Side-chain swaps in a minibinder against a Burkholderiaceae NUDIX hydrolase

The target was a NUDIX hydrolase from Burkholderiaceae, or possibly one domain of it: MSPDPVIARDDDAMPAPQNTPPAYAVLYDDFGTFLIATKRERSYYYLSENGETVNYRGIDLTGKKGGGLNALPGGRNDENDTEKCARREFFEETGVELPRSVGPDRTKIKSFERDAYSAAYFRAKTGEVASTFSAISSISLPNSRDIVAKIIKEKYTQRSQVMDYVVREKFSVWPQDNELDSVACWNIKNSNQWDKIKSWRGDQVIGWYYEVLKYLRVDIFNLNV

The starting minibinder, and first parent sequence, was: MLLKFDVEDFKTAEEIRKFLRGEAADVVKKFFAGLDDEHIDEMSFKELKAFLKMLQNMQEQDQ

Folding the sequences together gives this model.
Amino acid sequence: MSPDPVIARDDDAMPAPQNTPPAYAVLYDDFGTFLIATKRERSYYYLSENGETVNYRGIDLTGKKGGGLNALPGGRNDENDTEKCARREFFEETGVELPRSVGPDRTKIKSFERDAYSAAYFRAKTGEVASTFSAISSISLPNSRDIVAKIIKEKYTQRSQVMDYVVREKFSVWPQDNELDSVACWNIKNSNQWDKIKSWRGDQVIGWYYEVLKYLRVDIFNLNV
Amino acid sequence: MLLKFDVEDFKTAEEIRKFLRGEAADVVKKFFAGLDDEHIDEMSFKELKAFLKMLQNMQEQDQ
């Protein structure tokens, strides 16, 4: 009996058995602003092939899974469609949909390392990165923190217990996957932040984000490395 | 130089627009090269408040 493929939480870029590359979401605007996250060190509820899992002890995301480090929303490309996967993962992890204005005509797709991973670059209109950031940071993630606290306090083990709480508290905006600790807005033109991103180059856990963000800086914004 | 403000002190879109064009202008230029009056005018009050929250976050991250 194989356990559910928790590998569907595959922030690890390369689960060998399925040969399905992960897809990442980059929400940016014309001024170089983009959304970046920090991963939780421990997750208490998450999506899997067998449905939602709730674990009041949590699962450890440190080490190879990148807990505590910067990340882009993303995961296993079950759709075999980078844009669809990146949109789904963005919603699942942040609790907020990408701006409605970002359709195919404002979306660029790039594959890396001979299709080992890919990213979708969602070009938002003025104010839309800000609105998305605000909804995630001021509503969705705070609600997720309340949900996690309740799971831990009551030792929940079942999705229905979490859903009863969510309904009772009337949470309408919350991430379905408890993987993100926080979000921030960085600017790809900012030299200090770019120096931080460059320091990720070659890292076995987060080096993929350097490559994804280098494409934003060099190919989309025409800046030097 | 960190620009200090409380987003909830602004009661109208025009108050935020004046702030972005005045006291905050240098910070806006720092993070949003090319953002002009038309961009500022097209944002709703709700979007302008979100923009201010984002600006605060960007200053914090640039520390």

All structures and binding outcomes described here were computed, not measured in experiments.

1. The first variant carried M58F, in helix 3 of the binder, where the methionine had rested against target T33 and C185. The swap was predicted to destabilize the complex severely, and the parent sequence was kept. The variant could not be placed reliably on the target, so its contacts were unknown. A rigid aromatic ring may not fit a space that a flexible methionine can bend into.

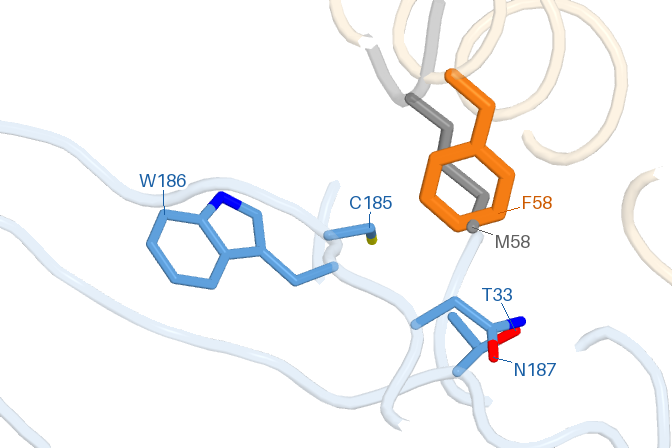
The M58F swap with target T33, C185, W186 and N187, showing the old side chain in gray, the new one in orange and target residues in blue. Dashes in these pictures mark polar contacts in a single prediction; a bond that most other predictions lack is treated as absent in the text.

2. Binder K53, also in helix 3, had only grazed target F133, S134 and S138 before the swap K53V. The calculation disfavored this variant, and lysine stayed. Valine did pack against target F133, so a new hydrophobic contact was not enough. Its branching close to the backbone suits helices poorly, which may have cost more than the contact returned.

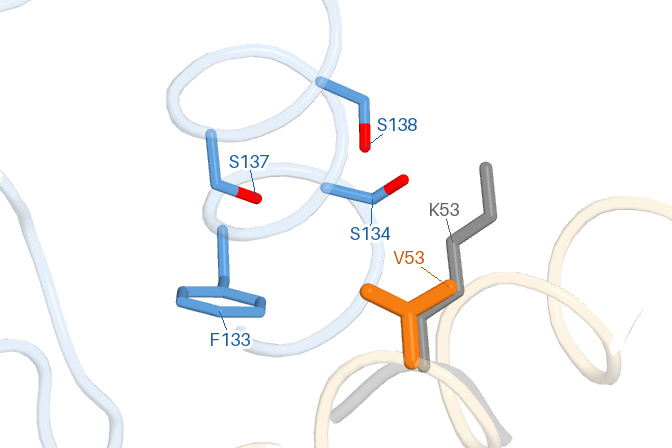
The K53V swap with target F133, S134, S137 and S138.

3. F51M replaced a helix 3 phenylalanine that had lain against target A130. It was predicted to destabilize the complex and was set aside. Methionine scarcely reached A130, and binder M58 lost its packing against target T33. The broad ring probably helped to hold this helix in position in a way that a slimmer chain could not.

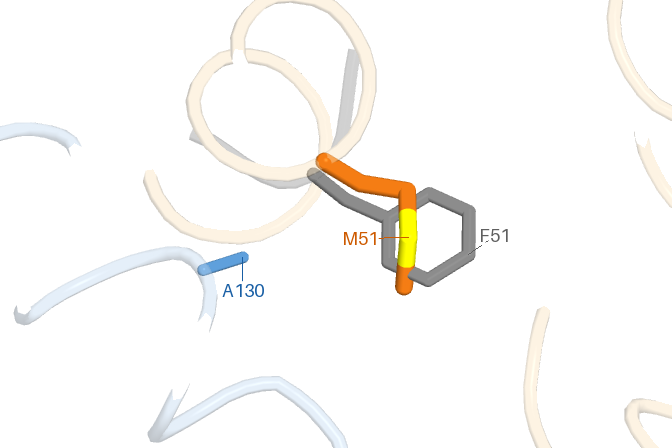
The F51M swap beside target A130.

4. Near the end of helix 3, binder D62 had formed a hydrogen bond with target N190, and D62F put an aromatic ring in its place. This swap was disfavored by the calculation and dropped. Phenylalanine settled against target W186 and Q193, but the hydrogen bond disappeared, as did the contact between binder M58 and target T33. The added packing apparently failed to repay those losses.

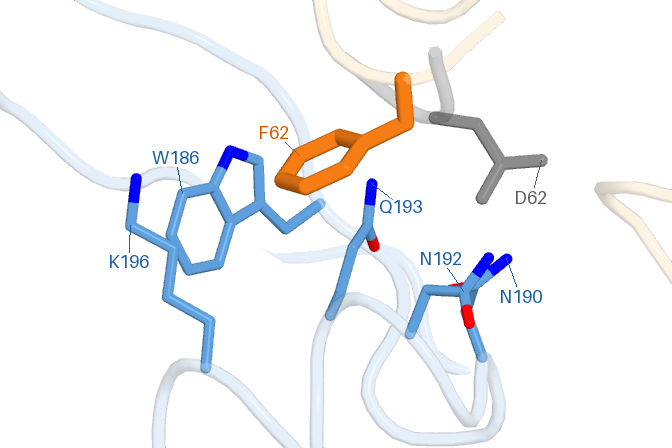
The D62F swap with target W186, N190, N192, Q193 and K196.

5. E47K reversed the charge of a helix 3 residue that had just brushed target S131. The calculation strongly disfavored it, leaving the parent sequence unchanged. Lysine made only glancing contact with target T126, G127, E128 and S131, while farther along the helix binder Q61 lost its hydrogen bond to target W186. The local contacts did not explain so large an effect, though altered charge interactions within the binder might have shifted the helix.

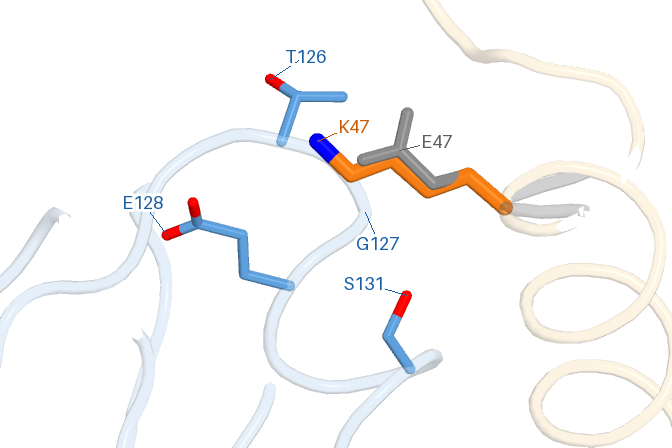
The E47K swap with target T126, G127, E128 and S131.

6. Binder Q61, in helix 3, had packed against target A184 and W186 and hydrogen-bonded to the latter. The swap Q61I was predicted to destabilize the complex greatly and was not kept. Isoleucine still touched W186 but gave up both the hydrogen bond and A184. Binder F51 and M58 also lost their packing against target A130 and T33, respectively. The position seemed to need a longer side chain with a polar tip.

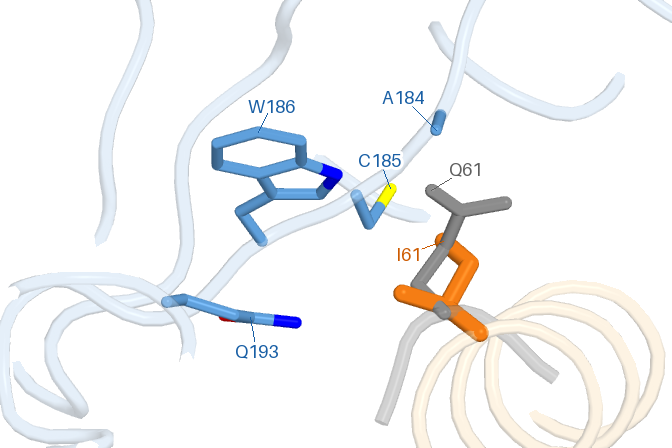
The Q61I swap with target A184, C185, W186 and Q193.

7. Q61E exchanged the same glutamine, with its contacts to target A184 and W186, for an acidic residue. This variant was predicted to stabilize the complex, and it became the parent sequence. Glutamate preserved both the packing and the hydrogen bond to W186, so no new contact accounted for the gain. Unlike isoleucine, it has nearly the shape of glutamine, and its charged carboxylate may accept a stronger hydrogen bond from the tryptophan.

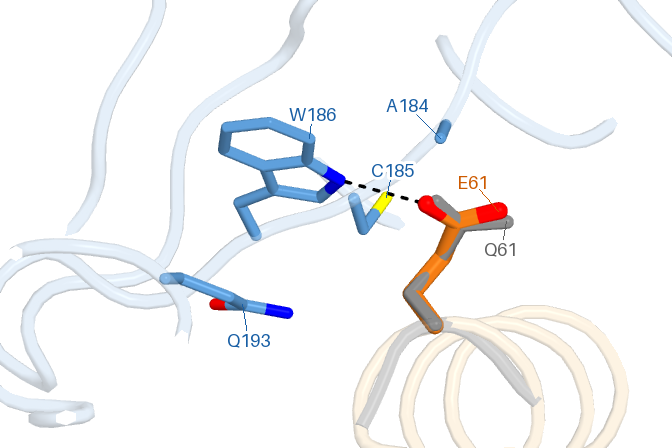
The Q61E swap with target A184, C185, W186 and Q193.

8. A33P altered a binder loop alanine that had been in faint contact with target F31. Compared with the parent sequence, now carrying E61, the variant was disfavored by the calculation and discarded. Proline skimmed target F31 and K189 without packing firmly on either. Its ring restricts the backbone, and it may have strained the loop while adding little to the interface.

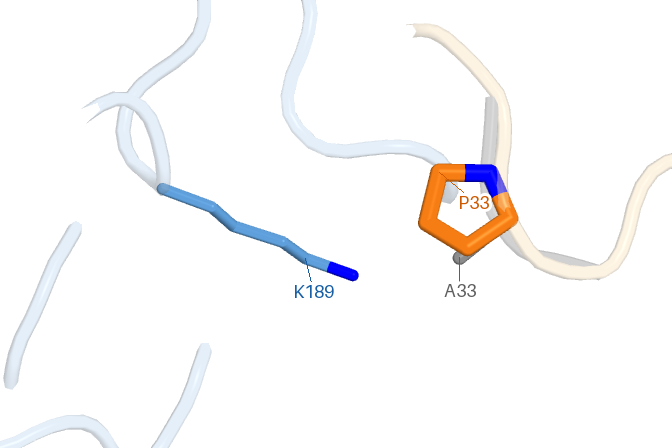
The A33P swap beside target K189.

9. In helix 3, binder N57 had sat against target F133 and A184 and made a hydrogen bond to the backbone of target C185. For N57Y, the prediction was a large destabilization, so asparagine remained. Tyrosine packed against all three residues but lacked the hydrogen bond. Elsewhere, binder F31 lost its backbone hydrogen bond to target N187, and binder M54 and M58 lost their packing against target V129 and T33, respectively. Binder A50 gained contact with target S131, while binder E47 came close to the like-charged target E128. Such widespread changes suggested that the bulky ring had pushed the binder into a different seating.

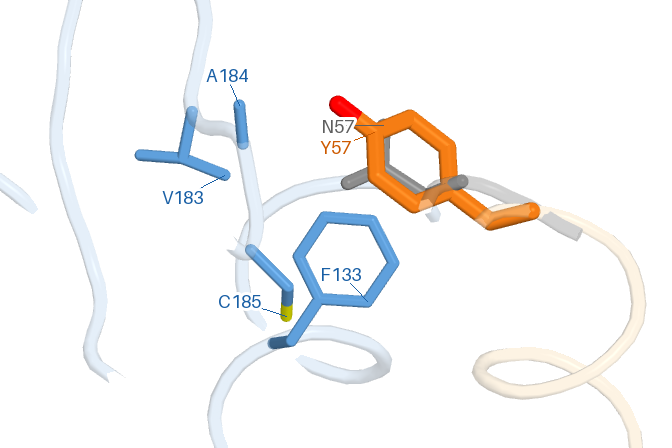
The N57Y swap with target F133, V183, A184 and C185.

10. The swap M43L fell in the binder loop before helix 3, where methionine had covered target T126 and G127. The calculation disfavored it, and it was not carried forward. Leucine held on to T126 alone. Although similarly hydrophobic, it is shorter and branched, and it probably lacked the reach to lie across the glycine as well.

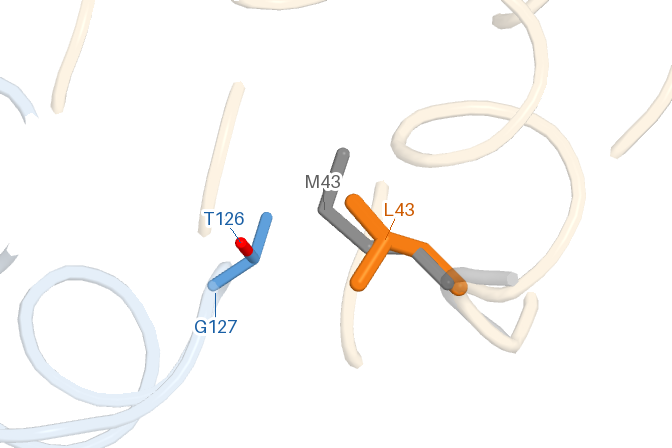
The M43L swap with target T126 and G127.

11. H39D replaced a helix 2 histidine that had touched both target F31 and T126. The complex was predicted to be destabilized, and histidine was retained. Aspartate contacted only T126, and binder M43 no longer packed against that threonine. A small, charged side chain was likely a poor substitute for a ring next to the target's phenylalanine.

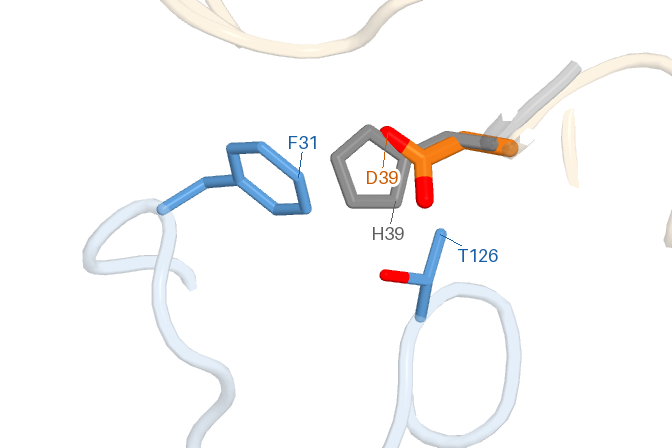
The H39D swap with target F31 and T126.

12. Binder F32, a loop residue, had leaned on target F31 before the swap F32P. This variant was heavily disfavored by the calculation and went no further. No dependable bound arrangement emerged from which to read new contacts. Removing the aromatic contact and constraining the loop backbone were both plausible causes, and this one swap could not separate them.

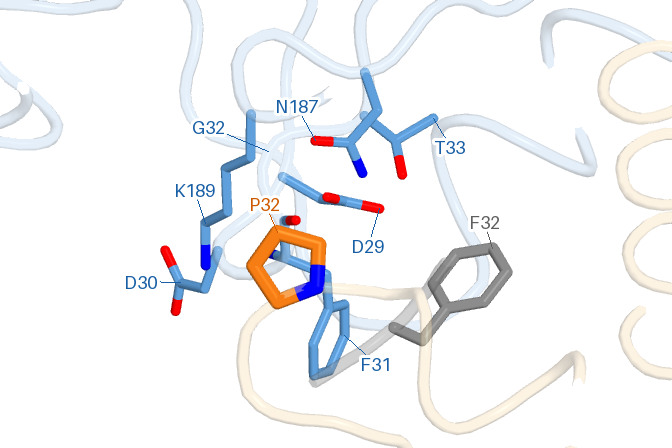
The F32P variant overlaid on the parent's pose, with target D29, D30, F31, G32, T33, N187 and K189.

13. F51V changed the helix 3 phenylalanine that, in the current parent sequence, only lightly touched target A130. It was predicted to destabilize the complex sharply, so phenylalanine again stayed. The variant's position on the target was too uncertain to assign contacts. With methionine also disfavored, the ring's main role may have been to support the binder's own fold. Valine, smaller still and less suited to a helix, would fill that role even less well.

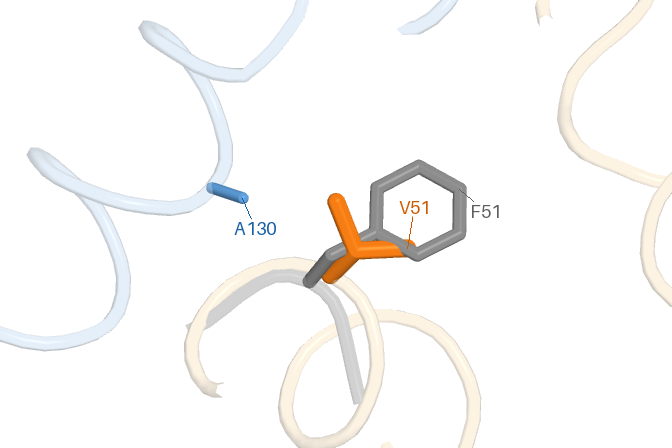
The F51V variant overlaid on the parent's pose, with target A130.

14. L55I exchanged a helix 3 leucine, which had no consistent contact with the target, for its isomer. The calculation favored the swap, and I55 joined E61 in the parent sequence. Isoleucine made no consistent target contact either, so the interface offered no direct explanation. Its different shape might have adjusted packing within the binder, next to the target-facing M54 and M58.

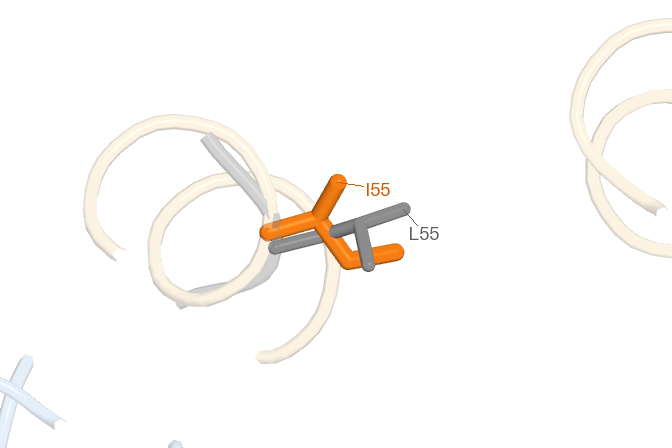
The L55I swap, with no target residue near enough to be drawn.

15. D26P placed a proline in helix 1, at an aspartate that had made no lasting contact with the target. The predicted stability of the complex was essentially unchanged, and the parent sequence kept D26. Proline likewise formed no lasting target contact. It often disrupts helices, and the contacts did not reveal why it was tolerated here.

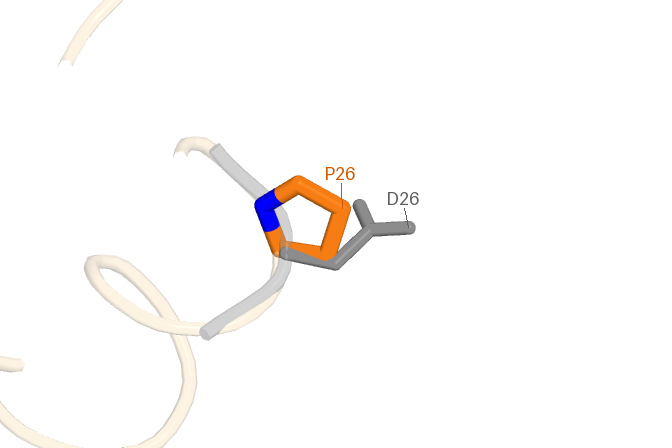
The D26P swap, with no target residue close enough to appear.

The best design overall carried Q61E and L55I, and the calculation strongly favored it over the starting minibinder. Its interface was modelled with confidence and paired the same binder positions with the same target residues as at the start. Its sequence was: MLLKFDVEDFKTAEEIRKFLRGEAADVVKKFFAGLDDEHIDEMSFKELKAFLKMIQNMQEEDQ

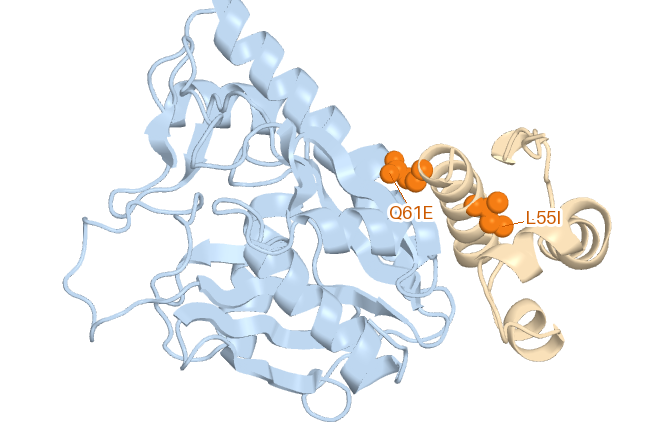
The whole final complex, with the target in pale blue, the binder in pale orange and the side chains changed by L55I and Q61E as orange spheres.

Against this target, the predictions favored a helix 3 that combined hydrophobic packing with well-placed polar groups. Binder A50, F51, M54 and M58 together covered target T33, V129, A130 and C185. Phenylalanine was preferred to smaller residues at 51 and flexible methionine to a ring at 58, while positions 50 and 54 went untested. The preferred polar groups were a compact asparagine at 57 for the backbone of target C185, glutamate at 61 for target W186 and aspartate at 62 for target N190.

Outside that helix, binder F32, L35 and H39 gathered around target F31, and binder M43 spanned target T126 and G127. The predictions favored keeping the aromatic rings at 32 and 39 and the long methionine at 43. Hydrogen bonds from binder E42 to target T126 and from the backbone of binder F31 to target N187 completed the modelled interface.

The changes to avoid, by these predictions, were trading hydrogen bonds for hydrophobic bulk and putting proline at binder loop positions 32 or 33. Positions with little or no target contact mattered too: the calculation preferred glutamate to lysine at 47, lysine to valine at 53 and isoleucine to leucine at 55.